Mutating an antibody Fv against a FeoA-like protein

The target is the ferrous iron transporter FeoA-like domain-containing protein from Anaerocolumna.

Target sequence: MSLALAGIGETRVIVDFTGKDEIKRHLQDMGFVKGESVKLLSENESGLILLVKGVRVAINKGLASKIMVA

Starting Fv, numbered sequentially along each chain: VH: QVQLVQSGGGVVQPRRSLRLSCAASGFTFSEYAMHWVRQAPGKGLEWVAVITFDESKKYYADSVKGRFTVSRDNSKNTLYLQMNSLRAEDTSVYYCARYQLYIDIDGYYTLYADTWGQGTLVTVSS VL: QPVLTQPPSASGSPGQRVTISCSGSSSNIGRYGVNWYQQLPGTAPKLLIYSNNQRASGVPDRFSGSKSGTSASLAISGLQSEDEAVYYCAALEGEGSNYTVFGGGTKLTVL

All structures and binding outcomes here are computational predictions, and none comes from an assay.

Round 1. With heavy Phe53Arg, heavy Tyr102Asn and light Tyr50Arg, the predicted grip on the target is far looser than in the starting design. Originally, heavy Phe53 in CDR-H2 rests on target Gly54 and Val55, heavy Tyr102 in CDR-H3 lies against target Ala58 and Asn60, and light framework Tyr50 hydrogen-bonds to target Ser46. The variant cannot be placed reliably, perhaps because charged or small polar groups replace these rings poorly. The starting sequence remains the working design.

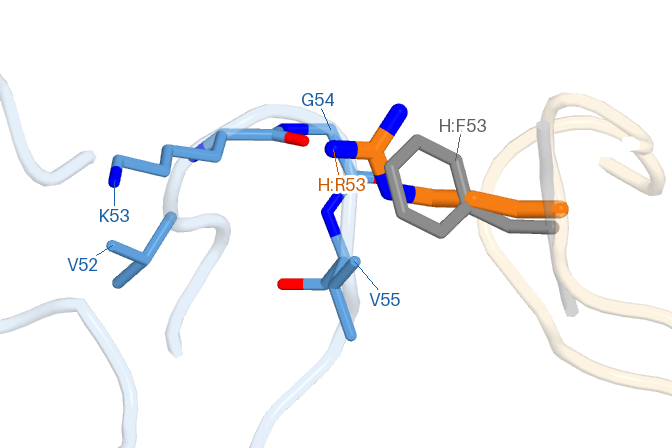
Heavy Phe53Arg near target Gly54 and Val55, overlaid on the earlier pose, with the old side chain gray, the new one orange and target residues blue. Each close-up shows one of several predicted models, with close polar atoms joined by dashes; some don't hold up in repeat predictions, and the text doesn't count them.

Round 2. Heavy Gln100Gly, Tyr102Asn, Ile105Leu and Tyr109Thr, all in CDR-H3, give much weaker predicted binding than the working design. Glycine cannot supply the side-chain hydrogen bonding of Gln100 to target Arg56. The other mutations shrink or reshape side chains that cover target Ala58, Asn60 and Met30. No dependable pose emerges, so the cost cannot be divided among them.

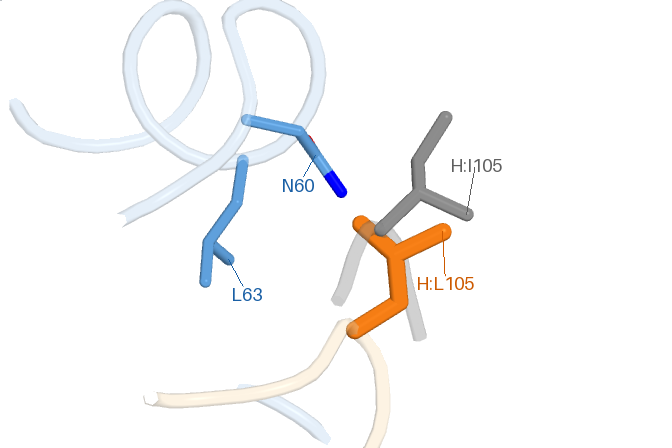
Heavy Ile105Leu near target Asn60 and Leu63.

Round 3. When heavy Tyr32Asp, Asp104Leu and Gly107Ala are introduced, modelled binding is greatly weakened. Heavy Tyr32 in CDR-H1 lies against target Arg56 and hydrogen-bonds to it. Heavy Asp104 and Gly107 only graze the area around target Leu63, but may help shape the CDR-H3 loop. The variant's position is too uncertain to test that idea.

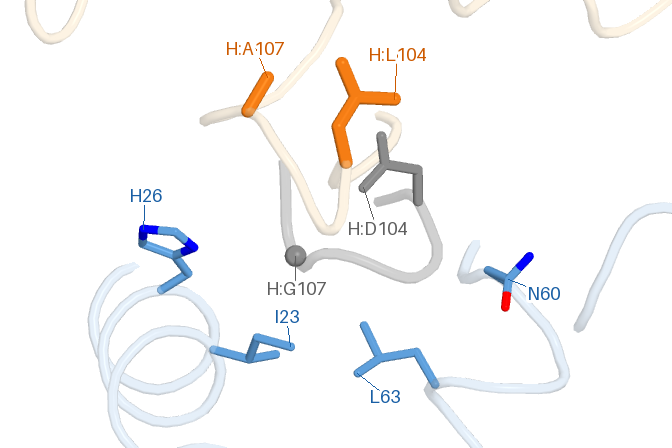
Heavy Gly107Ala and Asp104Leu near target Ile23, His26, Asn60 and Leu63, overlaid on the earlier pose.

Round 4. In silico, heavy Phe53Asp, Gln100Met, Ile105Tyr and Asp106Gly should lower affinity sharply. Aspartate puts a charge where a ring met target Val55, and methionine lacks the amide suited to target Arg56. Tyrosine adds bulk by target Asn60, while glycine may loosen the loop near target Ile23 and His26. These remain possibilities, because the model finds no settled binding position.

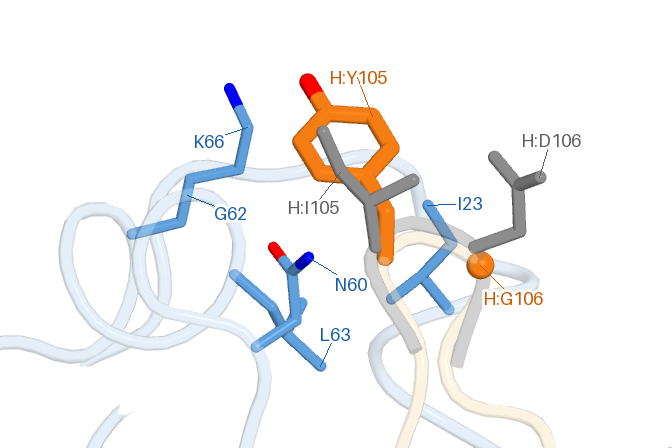
Heavy Ile105Tyr and Asp106Gly near target Ile23, Asn60, Gly62 and Leu63.

Round 5. With heavy Glu31Trp and Tyr109Phe plus light Ser97Phe and Asn98Tyr, the predicted grip is tighter than before. In CDR-L3, Ser97 had no lasting contact, whereas Phe97 covers target Met30 and Val55; Tyr98 merely brushes Val55. Heavy Phe109 keeps target Met30 and adds target Phe32, and heavy Trp31 leans on target Arg56. Heavy Phe53 moves from target Gly54 to Leu51, heavy Ile103 reaches target Leu63, and light Tyr32 meets target Met30. Burying more nonpolar surface plausibly outweighs the lost hydrogen bond between light Tyr50 and target Ser46. All four mutations enter the working design.

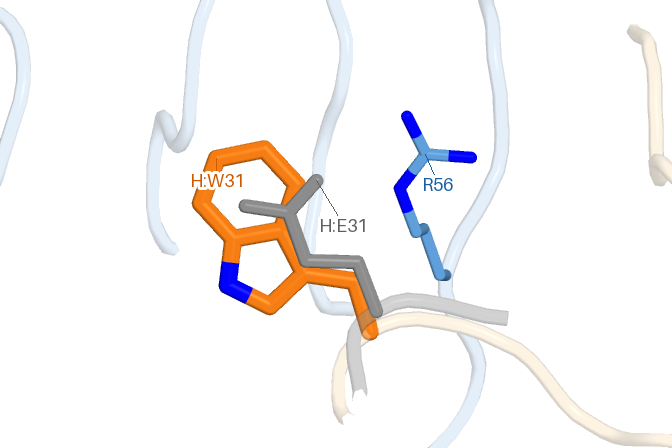
Heavy Glu31Trp beside target Arg56, with the old binder overlaid on the new pose.

Round 6. Heavy Tyr102Trp, Asp104Tyr and Tyr108Ser are predicted to bind far more weakly than the working design. Serine removes the Tyr108 ring, which lies against target His26 and hydrogen-bonds to it. The larger residues at heavy 102 and 104 may crowd target Ala58 and Asn60, though no trustworthy pose is available to show this.

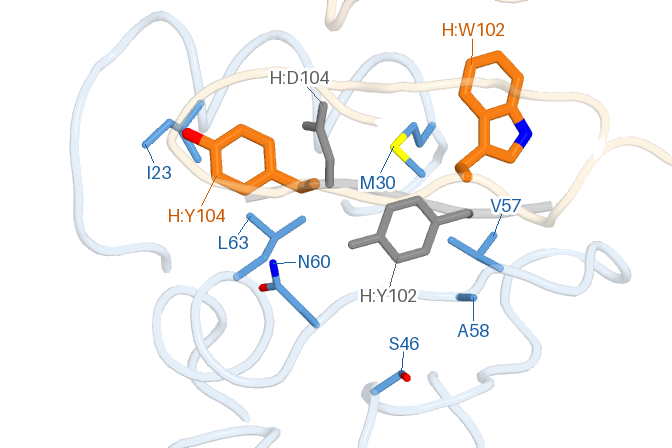
Heavy Tyr102Trp and Asp104Tyr near target Ala58, Asn60 and Leu63.

Round 7. When heavy Tyr32Phe, heavy Ile105Glu and light Phe97Met are introduced, predicted binding is weakened. Heavy Phe32 still rests on target Arg56. Heavy Glu105 keeps target Asn60 but gives up Gly62, and light Met97 keeps target Met30 while trading Val55 for Lys53. A charged group and a flexible chain may fit these surfaces less well than isoleucine and a ring. New contacts elsewhere, including heavy Phe109 with target Leu27, do not compensate, and the mutations are dropped.

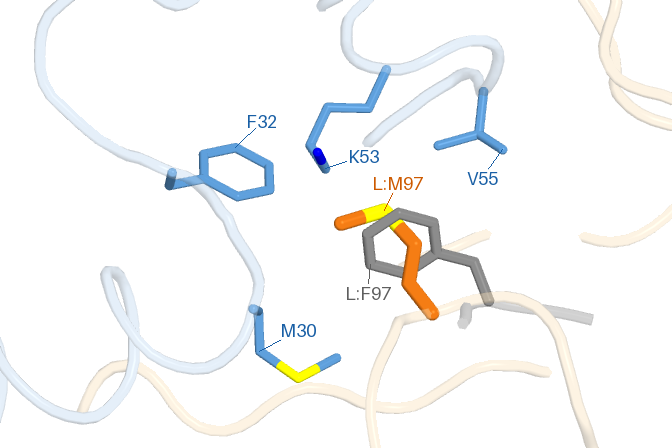
Light Phe97Met among target Met30, Phe32, Lys53 and Val55.

Round 8. In silico, heavy Trp31Ile, Tyr32Leu and Phe109Val should lower affinity substantially. Ile31 meets target Leu51 instead of Arg56, Leu32 stays on target Arg56, and the short Val109 touches target Met30 but no longer Phe32. Heavy Ile103 loses target Ile59, and the backbone of heavy Asp106 loses its hydrogen bond to target His26. Heavy Arg98 also ends up near target Arg56, so charge repulsion may compound the thinner packing.

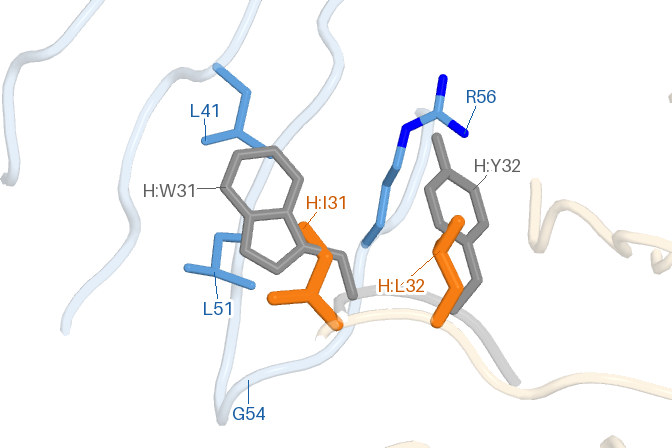
Heavy Trp31Ile and Tyr32Leu near target Leu41, Leu51 and Arg56, with the old binder overlaid on the new pose.

Round 9. With heavy Phe53Trp, Tyr108Phe and Phe109Tyr plus light Arg31Lys, the modelled grip is much looser. Although each swap is chemically conservative, the binder shifts. Heavy Trp53 leaves target Leu51, heavy Tyr109 loses target Phe32, and light Lys31 in CDR-L1 loses the arginine's faint contact with target Asp29 and Met30. Heavy Phe108 no longer holds target His26, which suggests that the tyrosine hydroxyl helps seat that ring.

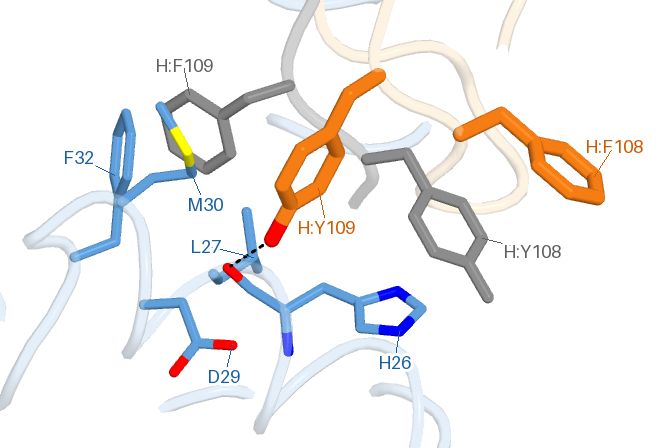
Heavy Phe109Tyr and Tyr108Phe near target His26, Met30 and Phe32.

Round 10. Heavy Tyr32Pro, Leu101Tyr and Tyr108Gln give far weaker computed binding than the working design. Tyr101 preserves the backbone hydrogen bond to target Ala58 and extends from target Val57 to Val55. However, Pro32 hardly reaches target Arg56, and Gln108 lets go of target His26. Light Phe97 loses target Val55, possibly displaced by the new ring, and light Tyr32 loses target Met30.

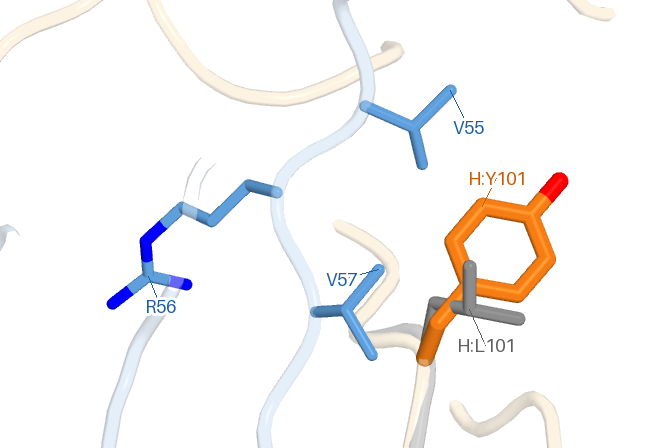
Heavy Leu101Tyr beside target Val55, Arg56 and Val57.

Round 11. When heavy Tyr32Ala, Ile103Leu and Phe109Tyr are introduced, predicted binding is severely weakened. In the working design, Ile103 nestles among target Phe32, Val57, Ile59 and Leu63 while its backbone pairs with target Ala58 and Asn60. Leucine branches differently and may fit poorly there. Yet alanine also removes a ring from target Arg56, and Tyr109 brings a hydroxyl to a nonpolar patch. With no credible pose, the cause stays open.

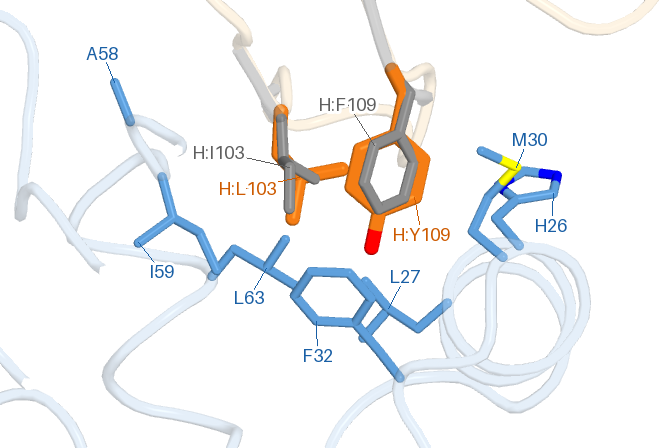
Heavy Ile103Leu and Phe109Tyr near target Met30, Phe32, Ile59 and Leu63, overlaid on the earlier pose.

Round 12. In silico, heavy Trp31Glu, heavy Gln100Glu and light Glu95Gly should raise affinity. At heavy 100, a hydrogen bond to target Arg56 becomes a salt bridge, a likely source of the gain because an acid complements arginine's positive charge. Heavy 31 returns to its original glutamate and only skims target Arg56, so the tryptophan appears dispensable here. Light Gly95 in CDR-L3 just reaches target Met30, where the glutamate had no stable contact. All three mutations are carried forward.

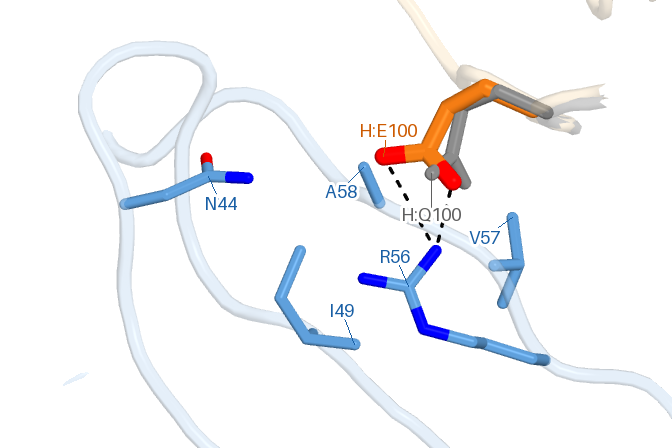
Heavy Gln100Glu near target Arg56, Val57 and Ala58.

Round 13. With heavy Glu100Met, heavy Tyr102His and light Tyr32Trp, the predicted grip is far looser. Met100 lies against target Arg56 and Ala58 but cannot form a salt bridge, and a new one from heavy Glu31 does not rescue the variant. The smaller heavy His102 keeps target Ala58 while losing Ser46 and Asn60. Light Trp32 touches target Met30 as the tyrosine did, which points toward the heavy-chain mutations as the likelier cause.

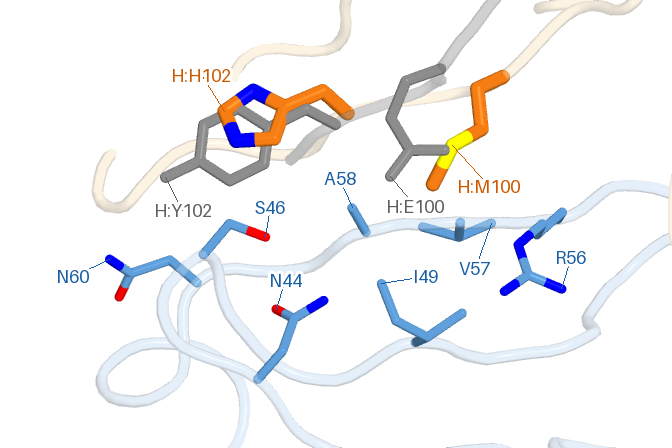
Heavy Glu100Met and Tyr102His near target Ser46, Arg56, Ala58 and Asn60.

Round 14. Heavy Glu100Val, Ile105Leu and Asp106Leu are predicted to bind much more weakly than the working design. Val100 gives up the salt bridge and scarcely meets target Ala58; again heavy Glu31 pairs with target Arg56 without restoring the result. Leu105 loses target Leu63, and heavy Tyr102 slips off target Asn60. Leu106 retains the hydrogen bond to target His26, as a main-chain bond allows.

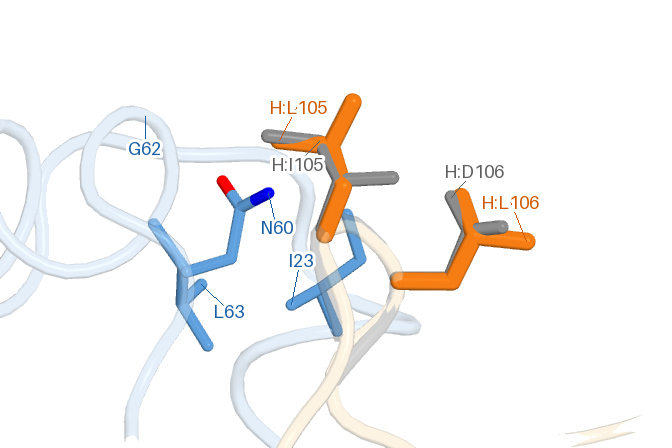
Heavy Ile105Leu and Asp106Leu near target Ile23, Asn60, Gly62 and Leu63.

Round 15. When heavy Tyr32Glu, heavy Tyr102Phe and light Tyr32His are introduced, predicted binding is improved. Heavy Phe102 keeps target Ala58 and Asn60, though not Ser46, and light His32 stays on target Met30. Heavy Glu32 gives up the tyrosine's hydrogen bond and packing with target Arg56 but adds negative charge nearby. Light Phe97 now also reaches target Phe32 and Lys53, which may help. The contacts at the mutated positions do not themselves explain the gain. All three mutations are kept.

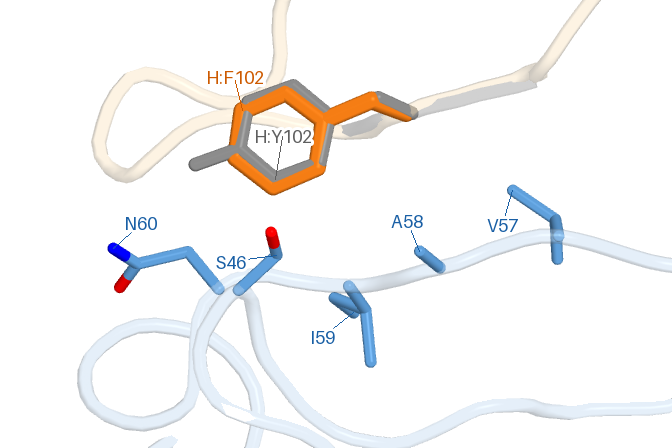
Heavy Tyr102Phe near target Ser46, Ala58 and Asn60.

The round 15 design is the best overall, with a confidently modelled interface and far stronger predicted binding than the start. It carries heavy Tyr32Glu, Gln100Glu, Tyr102Phe and Tyr109Phe, and light Tyr32His, Glu95Gly, Ser97Phe and Asn98Tyr.

Final sequence: VH: QVQLVQSGGGVVQPRRSLRLSCAASGFTFSEEAMHWVRQAPGKGLEWVAVITFDESKKYYADSVKGRFTVSRDNSKNTLYLQMNSLRAEDTSVYYCARYELFIDIDGYFTLYADTWGQGTLVTVSS VL: QPVLTQPPSASGSPGQRVTISCSGSSSNIGRHGVNWYQQLPGTAPKLLIYSNNQRASGVPDRFSGSKSGTSASLAISGLQSEDEAVYYCAALEGGGFYYTVFGGGTKLTVL

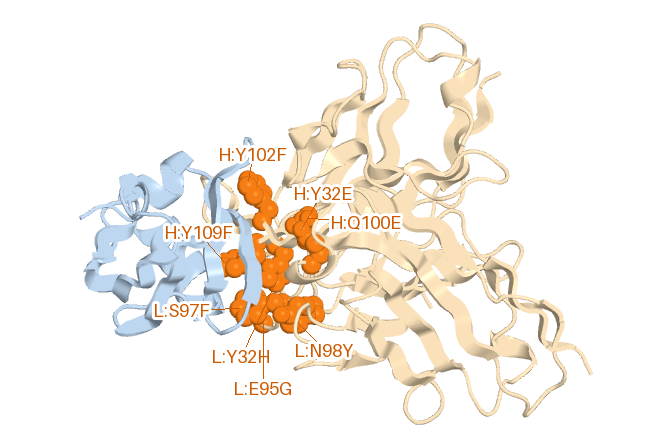
The final complex, with the target pale blue, the binder pale orange and side chains that differ from the start as orange spheres.

Because every round changes several residues, the preferences at single positions are inferences. The predictions favor a CDR-H3 whose backbone, at heavy Leu101 and Ile103, pairs with target Ala58 and Asn60. Isoleucines at heavy 103 and 105 cover the surface around target Ile59 and Leu63, with a phenyl ring at heavy 102 over Ala58 and Asn60. The nonpolar patch at target Met30, Phe32 and Val55 suits phenylalanines at heavy 109 and light 97. Heavy Phe53 on target Leu51 and heavy Tyr108 on target His26 flank this core.

Near target Arg56, the predictions favor acidic side chains. Heavy Glu100 forms the salt bridge when first introduced, while heavy Glu31 supplies it in the final model. They disfavor sets of mutations that put a nonpolar residue at heavy 100, replace heavy Phe53 or Tyr108, shrink the rings at heavy 102 or 109, or exchange the CDR-H3 isoleucines, even for leucine.